Nanobody design against a DGPFAETKE domain-containing protein from Anaeromyxobacter

Target sequence: MKYLTFMRSSESYRAAPPPQALMEAMGQFIERSFKDGVLADTGGLLPSKDGFRVRLANGKLAVTDGPFSEAKEVIGGWAVIKTATRAEALRVATEFMELHRKHWPGFEGECEVRPIEEYEPAP

Starting nanobody: QVQLVESGGGLVQAGGSLRLSCAASGFTISSYNTAWYRQAPGKEREWVAAISDDGDVTRYADSVKGRFTISRDNAKNTVYLQMNSLKPEDTAVYYCNVFPNFGIVPGRDYWGQGTQVTVSA

Computed backbone of the complex, before any changes:
């Protein structure tokens, strides 16, 4: 089962660089997780200034460019993980958050984990 | 090629000043937050200062608050670190890097080569 994961935290973390120790530990965790087949993909979101939204309402399309200043929280990083069970997905997300607890004292954030219904395209 | 080039380091006496530059080529620095780091011999690389993509938010390590100022000139694709009241303990190789929001992005690394700052007593 694949899960979409993403990290949310307060807008106050905009432009807050992670401590070097966290970056090193996270790098090792990510490398191992790719090799184990647990991590399918990951990335960081750039600031919303270069983002955009396309809204469909009443049959009409409207494009709104960022930044999205109304948001109280920001999405920082995302991943797709693959595990045999929900309990394994929880363990992976918990280990991810434990690295933040250990290496970034005072950090507050939330890792949201959502199961993906996959559609495999025909060959 | 995507590059960050640090410059402006050198030898300076304690109490002196230096201005470091982090110039981006091959990408637009205004799309990223930028931070300065430093590494003294035998020590871990430590964060020094950070600036948001638009410049509205700046952050400093406690060890440099009131002495260092980070700024950006997006028209020149460059971020600066003004270092005043330098102390011997500021001696290090200084690096700049860009980062997205607070997440860690493996495999995308815009590290510069670094510039040496040496502060004599």
């Amino acid at each position: 089962m694949k899960y979409l994961t993403f990290m949310r935290s307060s807008e106050s973390y905009r432009a807050a660089p992670p401590p070097q120790a966290l970056m090193e530990a996270m790098g090792q965790f990510i490398e191992r997780s790719f090799k184990d087949g647990v991590l399918a993909d990951t990335g960081g979101l750039l600031p919303s200034k270069d983002g955009f939204r396309v809204r469909l309402a009443n049959g009409k399309l409207a494009v709104t460019d960022g930044p999205f200043s109304e948001a109280k929280e920001v999405i920082g990083g995302w991943a797709v993980i693959k595990t045999a069970t929900r309990a394994e997905a929880l363990r992976v997300a918990t280990e991810f958050m434990e690295l933040h607890r250990k290496h970034w004292p005072g950090f507050e954030g939330e890792c949201e984990v959502r199961p993906i219904e996959e559609y495999e395209p025909a060959p | 090629q995507v590059q960050l080039v640090e410059s402006g380091g050198g030898l300076v006496q304690a109490g002196g000043s230096l201005r470091l530059s982090c110039a981006a080529s091959g990408f637009t620095i205004s799309s990223y937050n930028t931070a300065w780091y430093r590494q003294a011999p035998g020590k871990e690389r430590e964060w020094v200062a950070a600036i948001s993509d638009d410049g509205d938010v700046t952050r400093y390590a406690d060890s440099v608050k009131g002495r260092f100022t980070i700024s950006r000139d997006n028209a020149k694709n460059t971020v600066y670190l003004q270092m005043n009241s330098l102390k011997p303990e500021d001696t290090a190789v200084y690096y700049c890097n860009v980062f997205p929001n607070f997440g860690i992005v493996p495999g995308r690394d815009y590290w510069g080569q670094g510039t040496q700052v040496t502060v004599s007593a």

Residues are numbered sequentially along each chain, not by an antibody scheme. All structures and binding effects described here are computed, and none has been measured.

The site spans helices, loops and strands of the target. In the starting model, the nanobody's CDR1 and CDR2 lie against target residues R14 to P17 and L46 to K49, with binder D53 and D54 forming salt bridges to R14. CDR3 reaches across a largely nonpolar surface that includes target M7, P18, M23, M26, I30 and G44. Each mutant is made from the best design so far and compared with it.

1. I51T changes a CDR2 residue that only grazes target A15. The mutation is predicted to be tolerated, with no real gain, and is not kept. Threonine is just as peripheral, which probably explains the indifference. Elsewhere, binder I104 picks up target G77 and binder P106 loses target I30.

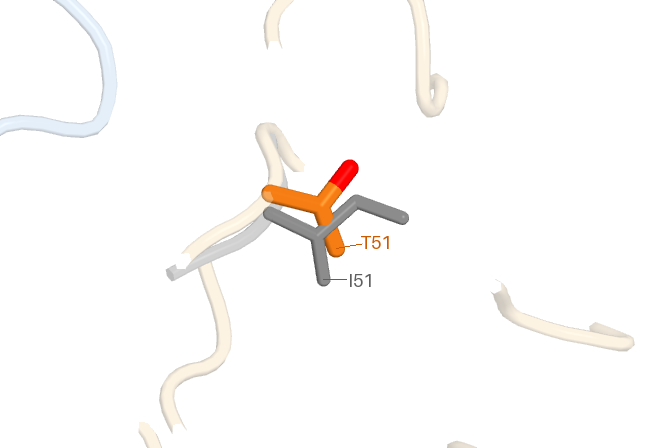
Close-up of I51T, with the old side chain gray and the new one orange; target residues, blue in these close-ups, are too distant to appear here. Each close-up shows one of several predicted models, with close polar atoms joined by dashes; the discussion ignores those that don't recur across predictions.

2. F102Q replaces a CDR3 ring that packs against target M7, Y13, V74 and F107. Predicted affinity is about the same, and phenylalanine stays. Glutamine merely brushes target S9, V74, G76 and G77, so the aromatic packing seems to contribute less than its appearance suggests.

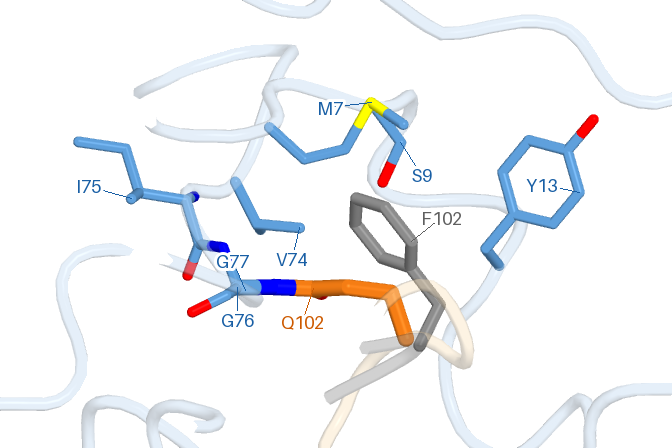
F102Q with target M7, S9, Y13 and V74 to G77.

3. S31N+D53R+F99S+F102N alters all three CDRs. Binder S31 lightly touches target L46, P47 and D50, while D53 pairs with R14 and rests on P47 and K49. Binder F99 covers target A15 to P17, and F102 has the packing just described. This mutant is a poorer predicted binder and is dropped. It cannot be placed reliably on the target. An arginine facing R14 and K49 could be repelled, and serine gives up the F99 ring, but no single mutation can be blamed.

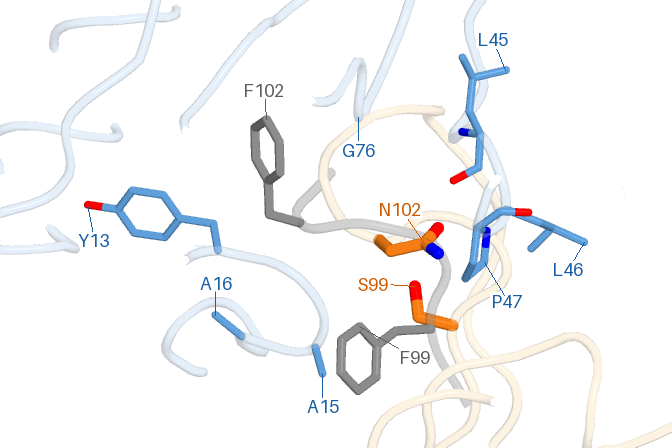
F102N and F99S laid onto the earlier design's pose, with target Y13, A15, A16, L45 to P47 and G76.

4. N33G+F102H+G103Q+I104M combines a CDR1 mutation with a rewritten stretch of CDR3. Beforehand, binder N33 sits on target A15, F102 on the M7 patch, and I104 on P18, L22, M23 and M26, while G103 barely reaches P18, G76 and G77. Predicted affinity is higher, and this becomes the best design so far. The pose shifts. Binder H102 lies on target G44 and G76, M104 reaches G43, G77 and F96, and Q103 packs on P18, L22 and H100, hydrogen bonding to the histidine. Binder G33 just skims target R14, and binder R59 loses its hydrogen bonds to the target backbone. Strand glycines leave room for side chains to lie close, which may suit the new loop, though the credit belongs to the whole set.

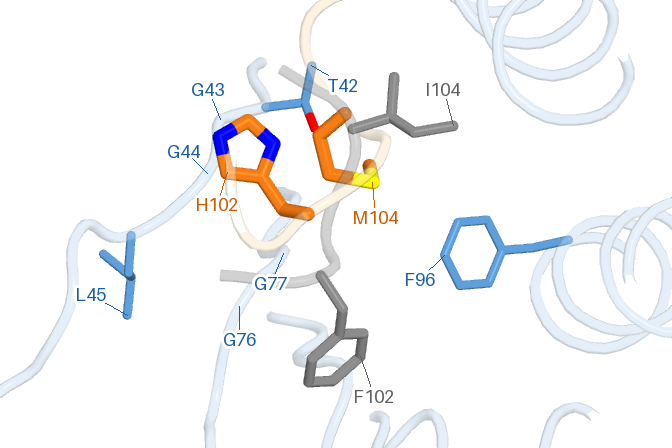
F102H and I104M with target T42 to L45, G76, G77 and F96.

5. D109N removes a charge from a CDR3 residue in marginal contact with target Q20. The mutation is predicted to be advantageous and is carried forward. Asparagine hydrogen bonds to Q20 and packs on target M23. Binder P100 also meets M23, and Q103 gains hydrogen bonds to target S9 and, through a backbone atom, H100, while binder N101 loses target R14. A neutral amide can both donate and accept hydrogen bonds, and is probably easier than a carboxylate to bury beside methionine.

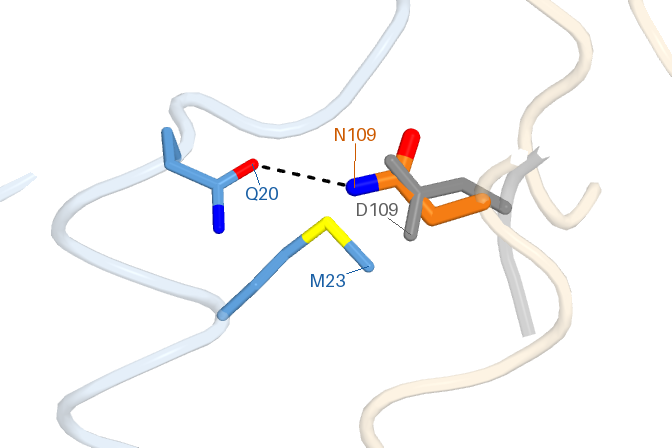
D109N with target Q20 and M23.

6. F99W enlarges the CDR3 ring that now rests along target A15, A16, P17 and P18. Predicted affinity is far lower, so the mutation is discarded. No convincing complex emerges. Alanines and prolines offer a compact, fairly rigid surface, and the larger indole may not fit against it.

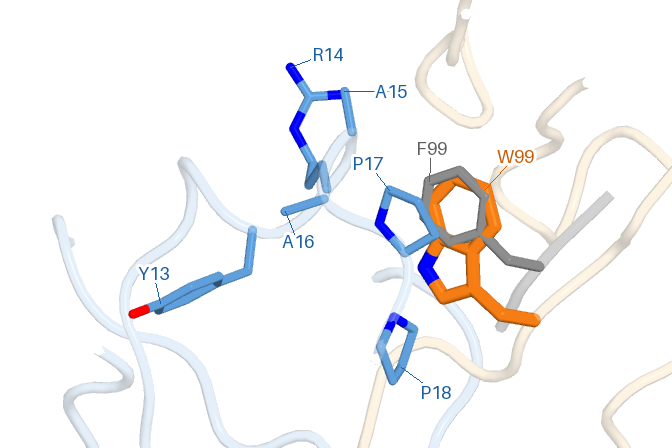
F99W with target Y13 to P18.

7. G33L+P100R+Q103G+M104I adds bulk at binder positions 33 and 100 and returns 103 and 104 to their starting residues. G33 grazes target R14, and P100 touches M23. Q103 hydrogen bonds to target S9 and H100 and packs on Y13, W104 and F107, while M104 lies against G77, W78, A79 and F96. The result is a much poorer predicted binder and is set aside. Its pose is uncertain. Losing the reach of glutamine and methionine is a plausible cause, but leucine or arginine could also be responsible.

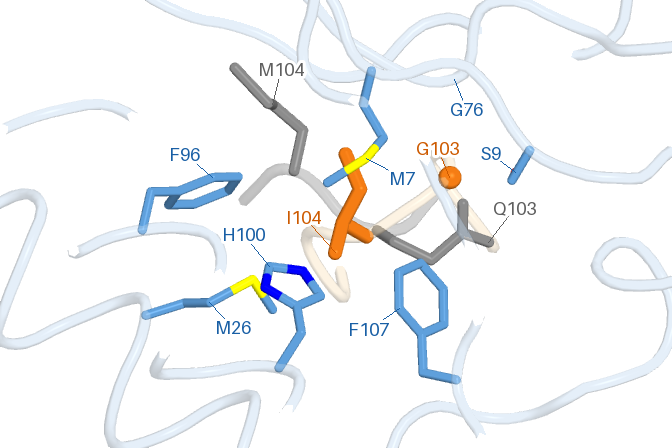
M104I and Q103G laid onto the earlier design's pose, with target M7, S9, M26, G76, F96, H100 and F107.

8. S30D puts an acid at a CDR1 position that makes a backbone hydrogen bond to target K49. Predicted affinity hardly moves, and serine is retained. Aspartate keeps that bond and adds no salt bridge, as might be expected if the side chain has little part in the contact.

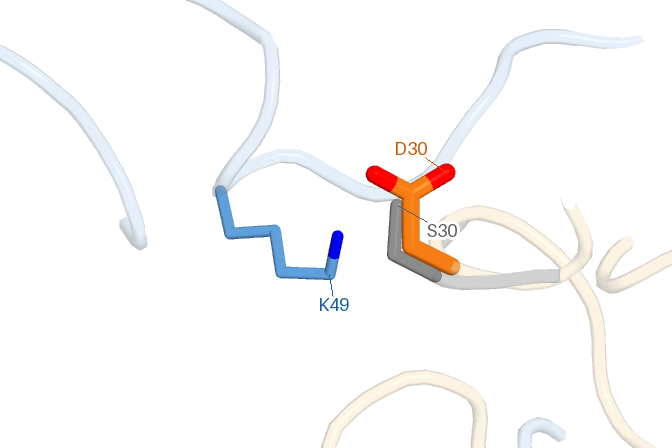
S30D with target K49.

9. D56E lengthens a CDR2 acid at the fringe of target R14. This is predicted to be tolerated but no better, so it is not adopted. Glutamate remains at the fringe, and the extra reach apparently adds nothing.

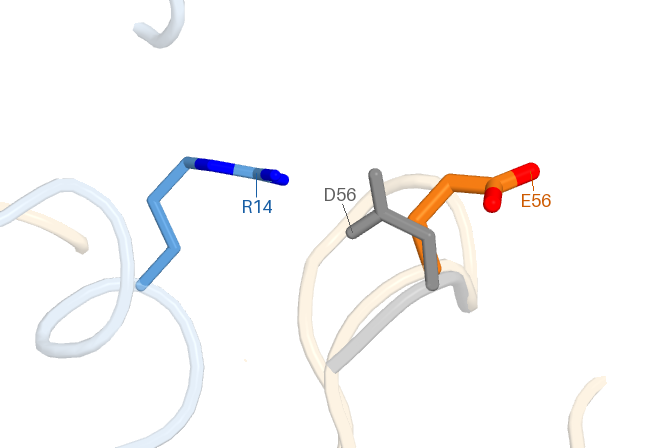
D56E with target R14.

10. S30Y+D53S+P100R+V105I again spans all three CDRs. Binder S30 has its backbone bond to target K49, D53 now forms salt bridges with both R14 and K49, P100 contacts M23, and V105 nestles against I30, T42 and G43. The combination is predicted to be severely damaging and is rejected. The model finds no dependable pose. Removing the acid between two basic residues is a likely cost, although P100R, shared with mutant 7, is also a suspect.

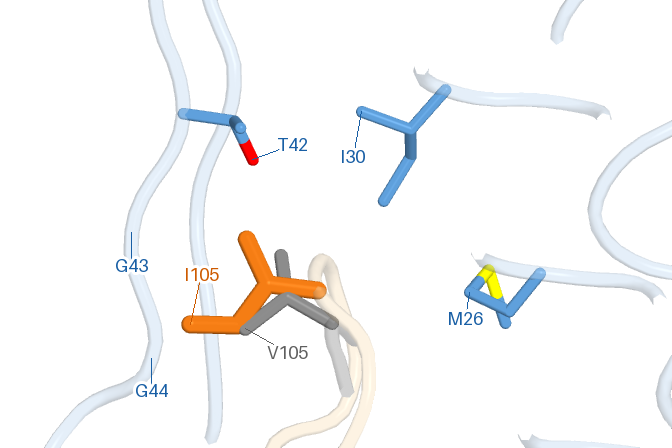
V105I with target M26, I30 and T42 to G44.

11. F99L swaps the ring on target A15 to P18 for a branched aliphatic side chain. The mutant is a far poorer predicted binder, and phenylalanine remains. There is no trustworthy pose to inspect. Taken with F99W, this suggests that hydrophobicity alone is insufficient and that the size and flat shape of the ring matter.

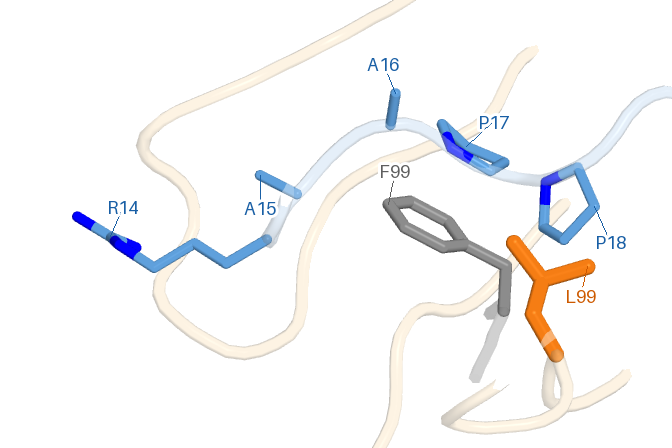
F99L with target R14 to P18.

12. P100Q replaces the CDR3 proline that packs on target M23. Predicted affinity is essentially unchanged, and proline stays. Glutamine only brushes target P18, L46 and P47. Binder F99 gains target R14, and N101 gains P18 and a hydrogen bond to the A16 backbone, while binder S31 and Y32 lose L46 and A50 loses P17. These shifts may cancel out, and proline itself appears dispensable.

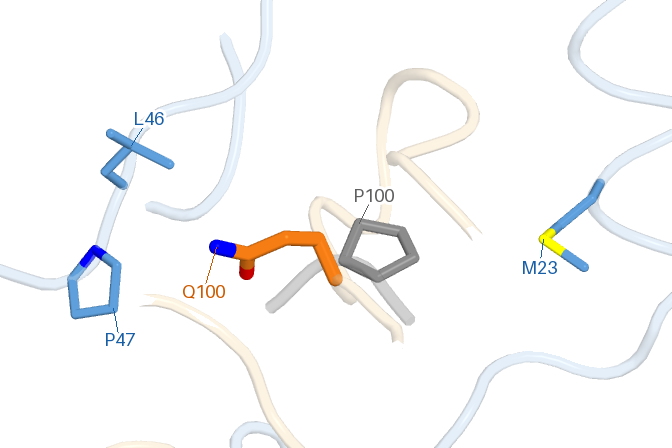
P100Q with target M23, L46 and P47.

13. V57I adds a carbon to a CDR2 side chain resting on target A15. This mutant is a better predicted binder and becomes the best design so far. Isoleucine packs on the same alanine, and binder N101 regains target R14. Fuller coverage of A15 may help, but the contacts change too little to explain the gain firmly.

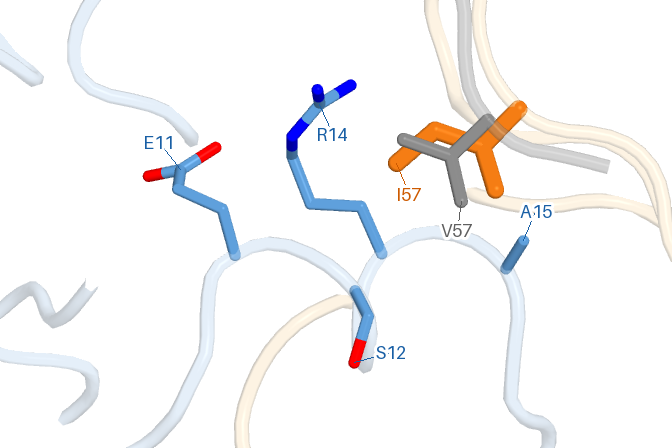
V57I with target E11, S12, R14 and A15.

14. F99R puts a long, charged side chain in place of the ring on target A15 to P18. Predicted affinity is much lower, and the mutation is not kept. The binding mode is unresolved. As with tryptophan and leucine, the likely problem is loss of phenylalanine's close fit, perhaps worsened here by a positive charge near target R14.

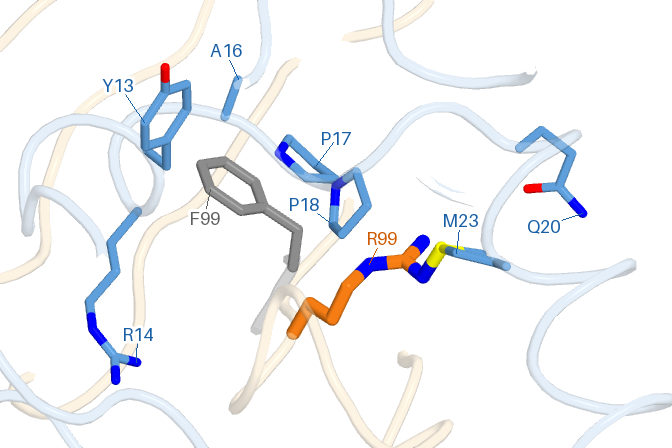
F99R with target Y13, R14, A16 to P18, Q20 and M23.

15. S30I+A35P+D54Y+P100D touches each CDR. Binder S30 bonds through the backbone to target K49, A35 barely meets P17, D54 pairs with R14 and packs on K49, and P100 lies on M23. The set is predicted to be highly damaging and is abandoned. No credible pose results. Tyrosine forfeits a salt bridge, proline may distort the nanobody's strand, and aspartate brings charge near methionine, but these effects cannot be separated.

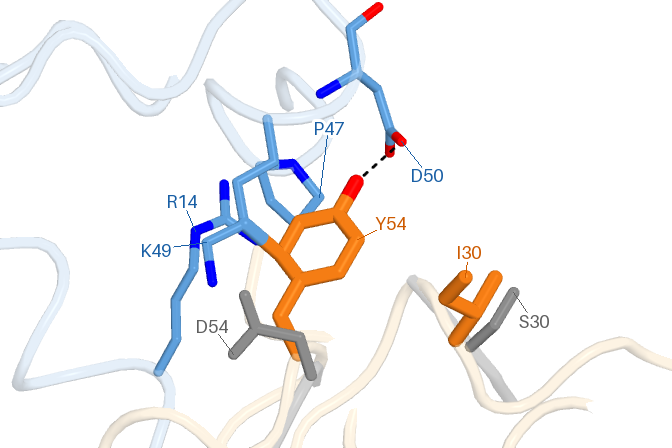
D54Y and S30I with target R14, P47, K49 and D50.

The best design overall is mutant 13, which carries N33G+V57I+F102H+G103Q+I104M+D109N. It is a far better predicted binder than the starting nanobody, though confidence in its modelled interface is only moderate.

Final nanobody: QVQLVESGGGLVQAGGSLRLSCAASGFTISSYGTAWYRQAPGKEREWVAAISDDGDITRYADSVKGRFTISRDNAKNTVYLQMNSLKPEDTAVYYCNVFPNHQMVPGRNYWGQGTQVTVSA

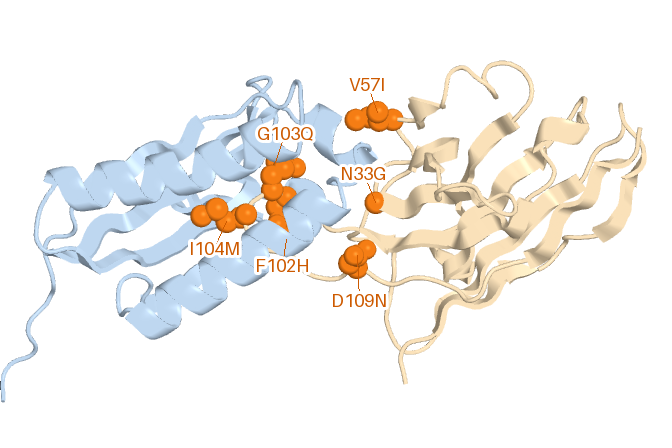
The whole final complex, with the target pale blue, the binder pale orange and the side chains that differ from the start as orange spheres.

For this target, the predictions favor phenylalanine at binder position 99, lying along target A15 to P18. Single mutations also support isoleucine at 57 against target A15, and a neutral amide at 109 beside target Q20 and M23. The CDR3 tip is favored as a group, together with binder G33: H102 over the target's strand glycines, a long polar Q103 reaching S9 and H100, and a flexible, hydrophobic M104 against W78 and F96. In the final model, binder acids D53, D54 and D56 all pair with target R14, and D53 also with K49, although D53 and D54 are never mutated alone.

The predictions argue against replacing F99 with a larger, aliphatic or charged side chain. Less firmly, they disfavor removing the CDR2 acids, reverting positions 103 and 104, or placing a charge at 100, since these appear only in combinations. Binder positions 30, 51, 56 and 100 each accept the single polar replacement tried, without predicted benefit.